The target is a DUF6950 domain-containing protein from Bradyrhizobium.

Target sequence: MIRLSDYLARVSDRAFAYGGLDCCTFMADWLVGRGFADPMADRRGCYASRGEYEAQMQEEGGIVRSCSRRFRAIGLVGRVKDARAGDVCLVRVPVLMGDGATALGATGAICVSGLLRAVVTPDAGLVLARLPVVCAWGLPDA

Starting nanobody, numbered sequentially along the chain: QVQLVESGGGLVQAGGSLRLSCAASGSISSVDNMGWYRQAPGKQRELVAAIFILLPTKYADSVKGRFTLSRDNAKNTVYLQMNSLKPEDTAVYYCNVIDSVIYWGQGTQVTVSS

Backbone model:
């Protein structure tokens, strides 16, 4: 089983690419490295652009519904509060442009510690930031 | 709210130097995850240099050895020292910070003439 710090070190040099390293493959590759079944096995190789990604996500009813179904199918449980290190999650990423424009969305991330989330961004690749969690999934309590 | 103020762009001959400055003001929790990105006409925006929380400072391969990113924590400011400038460095340079919100500056033009 891979440790989170080792996984993040491997990702830190990679550039963002839809279908390569993106928010979904980032979470899925982590979970596979932890010994879970691949939550996106049916989608690998099936998209390579933002438009294709968005179309597939729309087919599944959006990222929250898609992640909930897929993560539960591989044995993760949802958490409303108290996301833990190693949990996969969705975070809000508001973007403010210099002209005042705002873009909002939920994106996939991994909980690191405290309020830090690891997220793969189009412009910078992997970053750690204090992003608000929408929802999280992790191992059931023993 | 965070506001980013960029300065230091301009016209310079190849081989010359410029120093870009980006000051963050407002309700920022940390100036970590600050850096510079650039976009040339007809190209996608690319990372130039950035300081990250708990990750190595990144430089684009094309600028390593020529550009140096530095920070003044007291002023919430990052600087990009750009030496040995080449015509292919011509672009709009944007400051960015990633906190609980992603903020972009309005950009500053750098033009390197041969």
């Amino acid at each position: 089983m891979i440790r989170l710090s080792d996984y993040l070190a491997r990702v830190s040099d990679r550039a963002f690419a839809y279908g390569g390293l993106d928010c979904c493959t980032f979470m899925a590759d982590w979970l596979v490295g932890r010994g879970f079944a691949d939550p996106m096995a049916d989608r690998r190789g099936c998209y390579a652009s933002r438009g294709e990604y968005e179309a597939q996500m729309q087919e599944e009813g959006g990222i929250v519904r898609s992640c909930s179904r897929r993560f539960r199918a591989i044995g993760l449980v949802g958490r409303v509060k108290d996301a833990r290190a190693g949990d996969v999650c969705l975070v809000r990423v508001p973007v403010l442009m210099g002209d005042g424009a705002t873009a909002l969305g939920a994106t996939g991330a991994i909980c690191v510690s405290g309020l830090l989330r690891a997220v793969v961004t189009p412009d910078a690749g992997l970053v750690l930031a204090r992003l608000p969690v929408v929802c999280a999934w992790g191992l059931p309590d023993a | 709210q965070v506001q980013l103020v960029e300065s230091g762009g301009g016209l310079v001959q190849a081989g010359g130097s410029l120093r870009l400055s980006c000051a963050a003001s407002g309700s920022i929790s940390s100036v970590d995850n600050m850096g510079w990105y650039r976009q040339a006409p007809g190209k996608q925006r690319e990372l130039v240099a950035a300081i990250f929380i708990l990750l190595p400072t990144k430089y684009a391969d094309s600028v390593k050895g020529r550009f140096t990113l530095s920070r003044d924590n007291a002023k919430n400011t990052v600087y990009l020292q750009m030496n040995s400038l080449k015509p292919e460095d011509t672009a709009v340079y944007y400051c960015n910070v990633i906190d609980s919100v992603i903020y972009w500056g309005q950009g500053t033009q750098v033009t390197v003439s041969s």

Every structure and outcome below comes from prediction, and no binding was measured.

The first variant is D32A+I98V. Binder D32, in CDR1, has no steady contact, while I98, in CDR3, rests on target V127. Predicted binding after these edits is far weaker, and the starting design remains the incumbent. No reliable pose emerges. Valine may cover V127 less well, but the two edits cannot be separated.

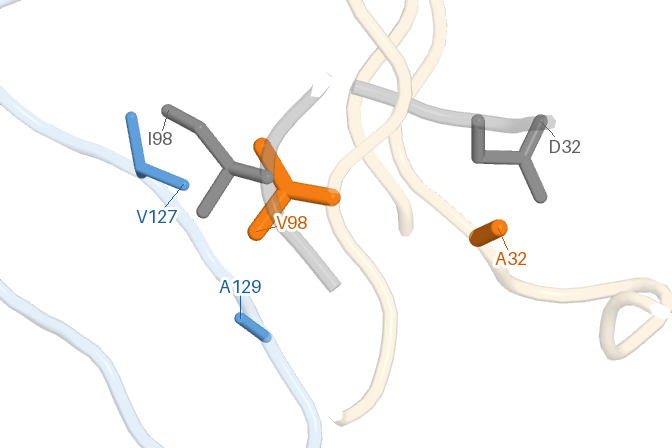
I98V and D32A beside target V127 and A129, with old side chains gray, new ones orange and target residues blue. Each close-up shows one of several predicted models, with close polar atoms joined by dashes; the text goes by what most predictions agree on, which may be fewer bonds.

N33Q+I53V+I98V lengthens binder N33, which hydrogen-bonds to the backbone of target L128, and shortens two isoleucines: I53 in CDR2, against target L116 and L128, and I98. This variant is predicted to bind much more loosely and is dropped. Its placement is uncertain, and I98V is only a suspect shared with the previous variant.

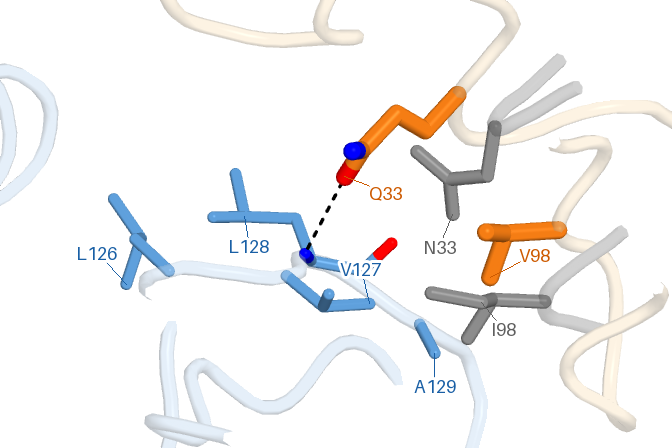
N33Q and I98V near target L126 to A129.

N33Y+S100D+V101G alters the same hydrogen-bonding asparagine and two CDR3 residues: S100, which grazes target P94 and R130 to P132, and V101, which lies on P94. Once these edits are made, the modelled interaction is severely undermined, so none is kept. The binder finds no convincing position. Tyrosine may crowd the target backbone, and glycine leaves no side chain to cover the proline.

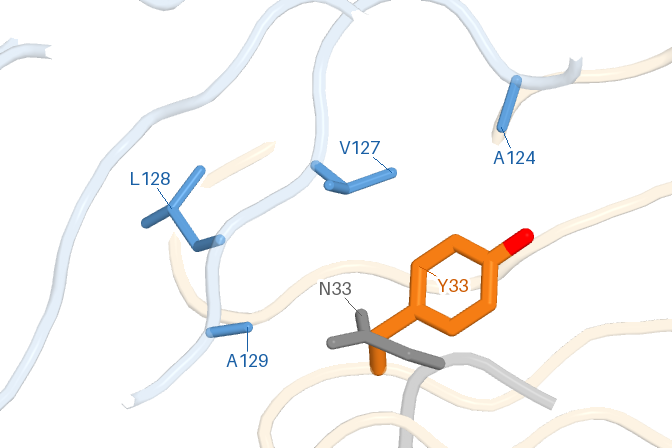
N33Y near target A124, V127, L128 and A129.

D32A+N33Q combines two CDR1 edits, at the unengaged aspartate and the asparagine bonded to target L128. Against the target, the pair makes for a far worse predicted binder and is set aside. There is no trustworthy pose from which to read a cause.

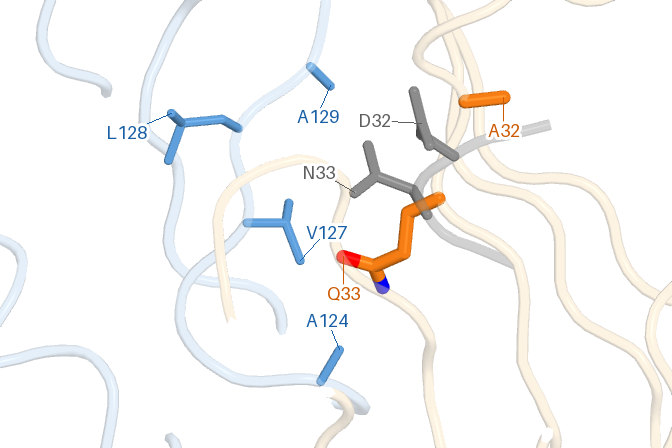
N33Q and D32A, overlaid on the incumbent's pose, near target A124 and V127 to A129.

F52L+L54P+Y103H changes three packing residues: binder F52 on target A124 and V127, L54 on L128, and Y103 on L96. Computed binding is much weaker, and the incumbent stands. The complex is poorly defined, plausibly because hydrophobic surface shrinks while proline constrains the CDR2 backbone.

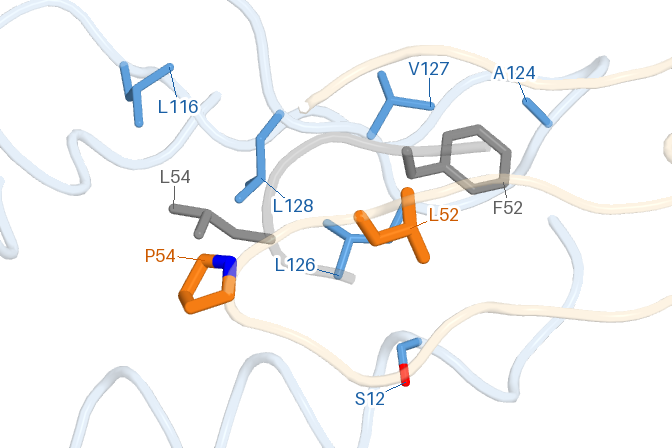
F52L and L54P near target L116, A124, V127 and L128.

S30N+I53V+I98V replaces binder S30, which only brushes target R130, and again trims the isoleucines facing L116, L128 and V127. The variant is expected to bind far more loosely and is discarded, with no dependable pose. All three variants containing I98V have fared badly, which suggests, without isolating the effect, that target V127 suits the larger side chain.

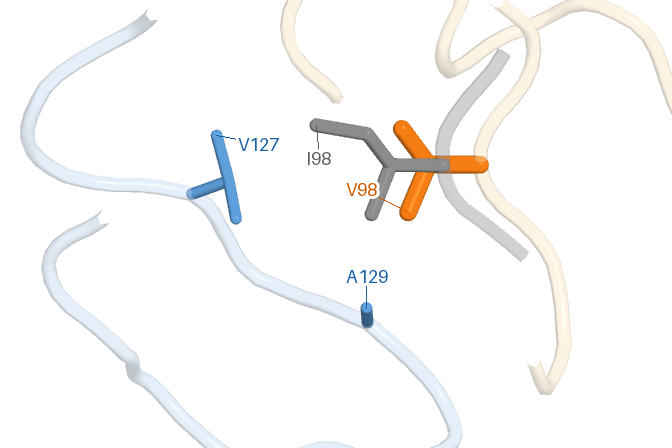
I98V, overlaid on the incumbent's pose, beside target V127 and A129.

L54I+L55F+V101L reshapes binder L54, on target L128, L55, on L126 and L128, and V101, on P94. With these edits the predicted interaction is badly undermined, and they are not retained. No clear binding mode appears. All three side chains remain hydrophobic, so shape and bulk may matter here as well.

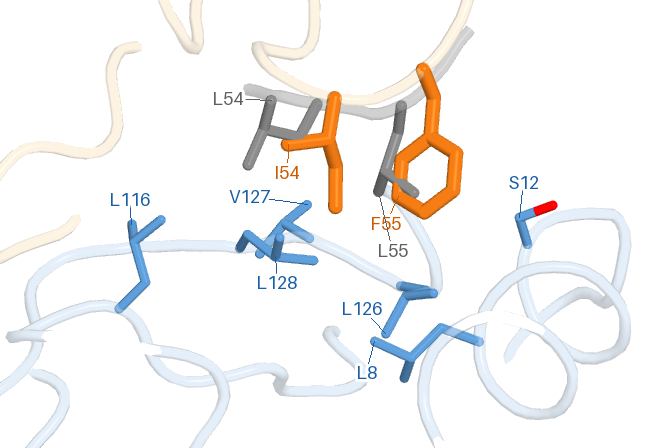
L55F and L54I, overlaid on the incumbent's pose, near target L116, L126 and L128.

S30I+L55G+Y103L edits the serine near target R130, the leucine against L126 and L128, and the tyrosine on L96. It makes for a much poorer binder in the model and is rejected. The pose is unresolved, though removing the side chain at binder position 55 would be expected to uncover the target's leucines.

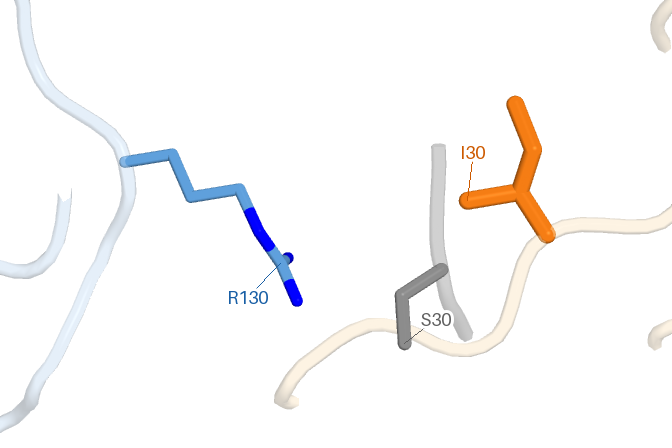
S30I, overlaid on the incumbent's pose, beside target R130.

S30T+S100D+Y103R changes the two serines at the fringe of the interface, both near target R130, and the tyrosine on L96. Predicted binding is about the same, and the incumbent is kept. Binder T30 has no steady contact, D100 skims the same residues as serine without forming a salt bridge to R130, and R103 still lies on target L96. Arginine's long aliphatic stem probably substitutes for the ring.

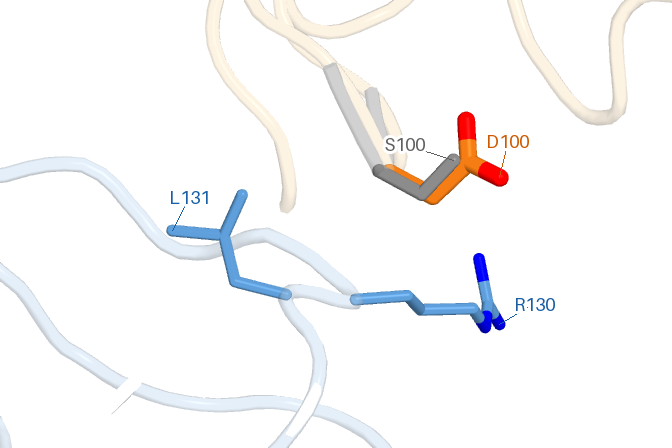
S100D beside target R130 and L131.

I53V+L55F+K58N alters two CDR2 residues covering target L116, L126 and L128, along with binder K58, which hydrogen-bonds to the backbone of target S12 and A124. Far looser binding is predicted, and the edits are dropped. The model cannot place the binder with confidence. Asparagine may fall short of lysine's partners, and L55F has now appeared in two unfavorable combinations.

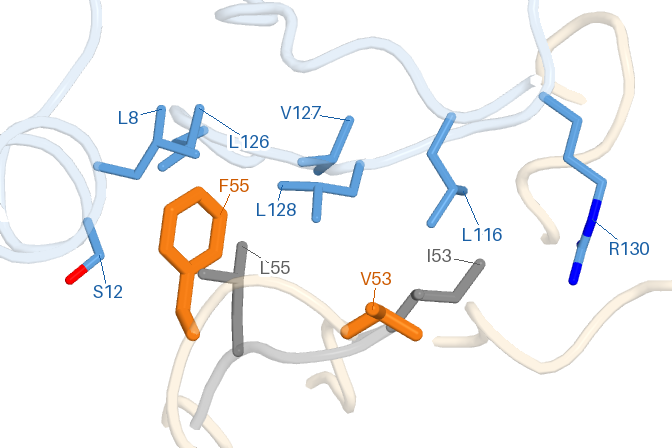
I53V and L55F, overlaid on the incumbent's pose, near target L116, L126 and L128.

N33Q+I53V changes two binder residues that meet target L128, one through its backbone and one by packing. Once both are made, the computed interaction is greatly weakened, and the incumbent stays. No pose is credible enough to explain this, but it shows that the earlier triple variant did not need I98V to fare badly.

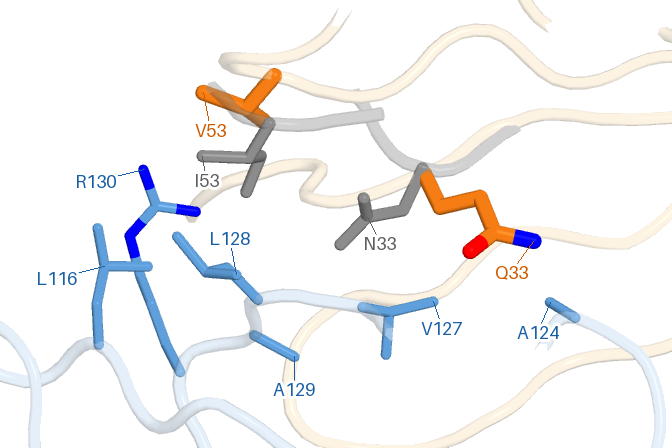
N33Q and I53V, overlaid on the incumbent's pose, near target L116 and V127 to R130.

V31A+I53V shortens binder V31, a CDR1 residue with no steady contact, and the isoleucine on target L116 and L128. The pair makes for a better predicted binder and becomes the incumbent. V53 keeps both leucine contacts and A31 gains none, so the contacts do not explain the improvement. A smaller residue at position 31 may let CDR1 settle differently, but neither edit is tested alone.

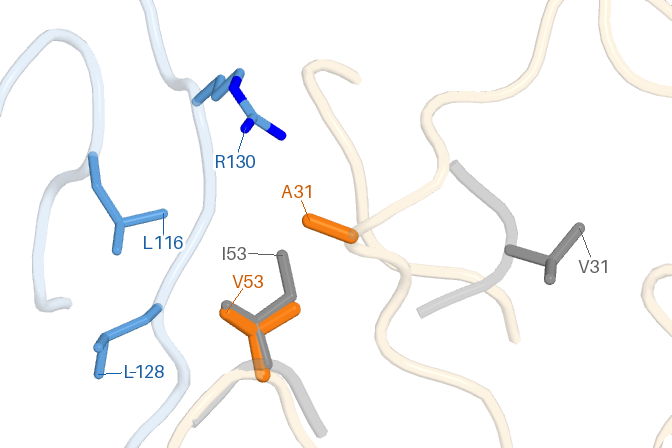
I53V and V31A near target L116, L128 and R130.

On this new background, S30N+F52Y changes binder S30, now without steady contact, and F52, which lies on target A124 and V127. Modelled binding is far weaker, and neither edit is carried forward. The pose is uncertain. Tyrosine's hydroxyl may be hard to accommodate against nonpolar residues, although S30N could equally be responsible.

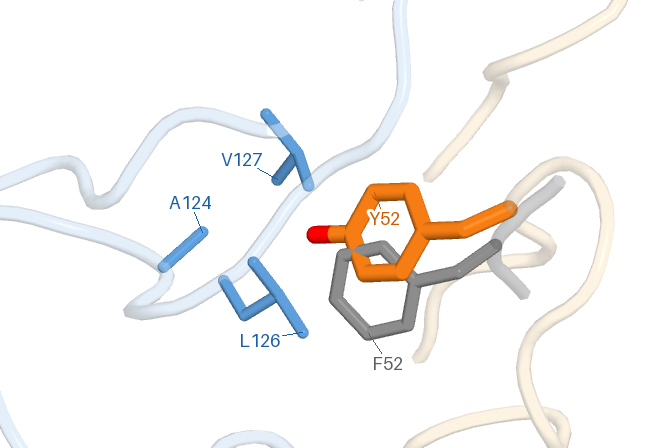
F52Y near target A124, L126 and V127.

S30N+A31V+N33Q edits two CDR1 positions that make no steady contact, restoring valine at one, and extends the asparagine bonded to target L128. The variant is predicted to bind much more loosely and is not kept. Binder Q33 hydrogen-bonds to the backbone of target L126 and L128, N30 grazes R130, and D32 moves against A129 and R130, bonding to the latter's backbone. Meanwhile, binder Y37 loses its packing on target D123, R45 its salt bridge to D123, and F52 its contact with A124. The binder appears to shift toward its CDR1 side, but this exchange of contacts does not establish a cause.

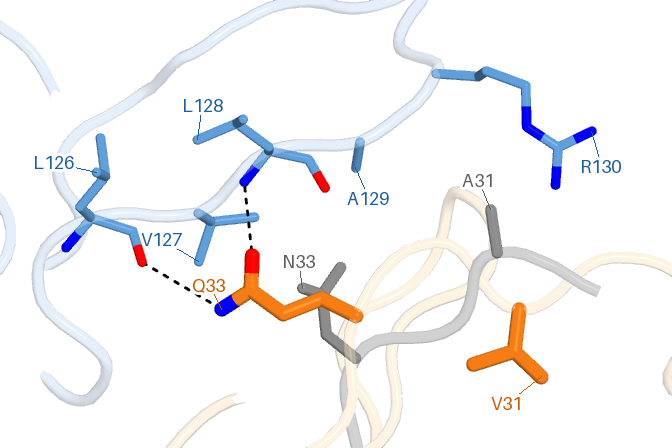
N33Q and A31V near target L126 to R130.

S30N+N33Q changes the same free serine and hydrogen-bonding asparagine while keeping binder A31. The predicted interaction is again severely undermined, and the incumbent holds. Q33 rests on target V127 and bonds to the L128 backbone, N30 makes a backbone hydrogen bond to R130, and the same contacts with D123 and A124 disappear. Binder D32 now presses on target L116 and A129 and bonds to the R130 backbone. The valine reversion is therefore not needed for the decline. A charged aspartate drawn against nonpolar surface may be costly.

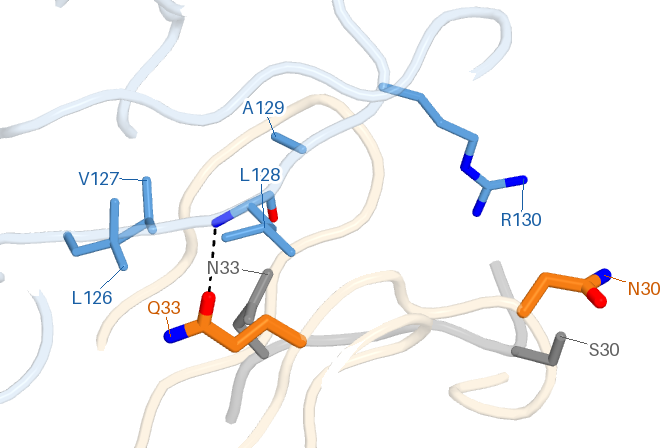
N33Q and S30N near target L126 to R130.

L55I+D99F+Y103E replaces binder L55, on target L126 to L128, D99, which lightly touches A129 to L131, and Y103, on L96. It makes for a far worse computed binder and is discarded, with no well-defined pose. Phenylalanine removes a negative charge near target R130, and glutamate offers L96 less nonpolar surface than tyrosine or arginine. Either could contribute, as could the altered branching at position 55.

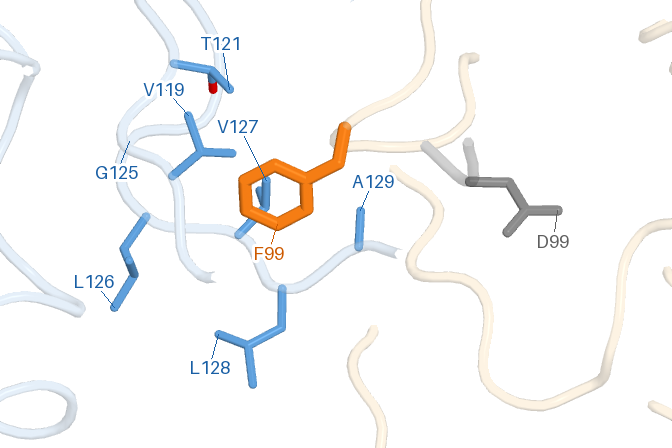
D99F, overlaid on the incumbent's pose, near target G125 to A129.

D32A+N33Q+M34V changes three consecutive CDR1 residues, of which only N33 steadily engages the target, at the L128 backbone. Predicted binding is stronger, and this variant becomes the incumbent. The pose shifts: binder A32 packs on target L128, while Q33 keeps the backbone hydrogen bond and also lies on V127. V34 has no steady contact. Binder S30 gains a backbone hydrogen bond to target R130, F52 reaches L128, and L55 reaches S5.

The packing of binder Y37 on target D123, the R45 salt bridge and the F52 contact with A124 are lost here too, so their loss alone cannot explain the earlier declines. Alanine probably suits the nonpolar surface that position 32 now faces better than aspartate does. Yet D32A+N33Q fared very poorly on the starting design, so its value appears to depend on one or more of V31A, I53V and M34V.

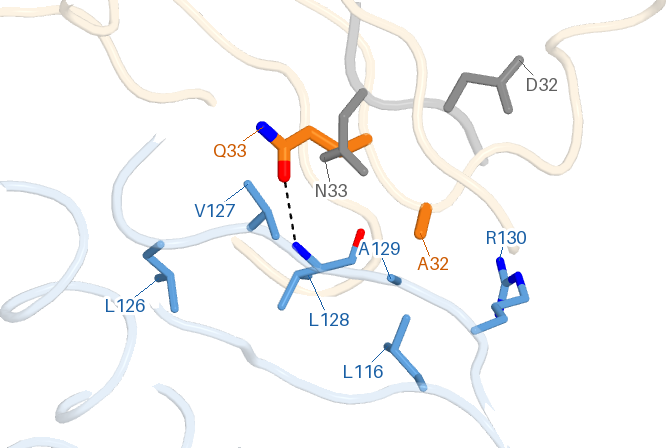
N33Q and D32A near target L116 and L126 to R130.

This variant, carrying V31A+D32A+N33Q+M34V+I53V, is the best overall, with a confidently modelled interface and far better predicted binding than the start.

Final sequence: QVQLVESGGGLVQAGGSLRLSCAASGSISSAAQVGWYRQAPGKQRELVAAIFVLLPTKYADSVKGRFTLSRDNAKNTVYLQMNSLKPEDTAVYYCNVIDSVIYWGQGTQVTVSS

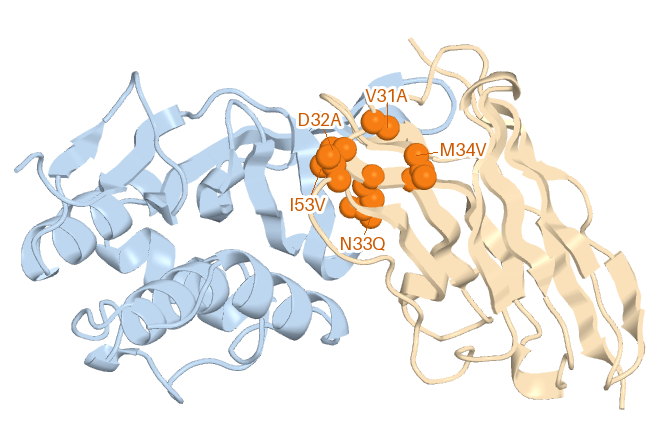
The final complex, with the target pale blue, the binder pale orange and side chains that differ from the start as orange spheres.

The predictions favor a binder that covers two hydrophobic stretches of this target and hydrogen-bonds to their backbone. Along target V93 to M97, binder I102 and W104 pair backbone to backbone with P94 and L96, while V101, I102, Y103 and W104 supply nonpolar packing. Position 103 also tolerates arginine. Around target L116 and V127 to A129, the favored arrangement has a small nonpolar A32, an amide at position 33 reaching the L128 backbone, an aromatic F52, and aliphatic V53, L54, L55 and I98. Charges sit at the edges, where binder K58 forms a salt bridge with target D13 and D99 with R130. The salt bridge to target D123 appears dispensable.

The predictions disfavor variants that shorten binder I98 or V101, replace F52, L54 or L55, remove the charge at position 58 or 99, or introduce S30N, although each was tested only alongside other edits. Above all, they favor treating CDR1 as a unit: glutamine at position 33 is part of an improvement only when A31, A32, V34 and V53 accompany it.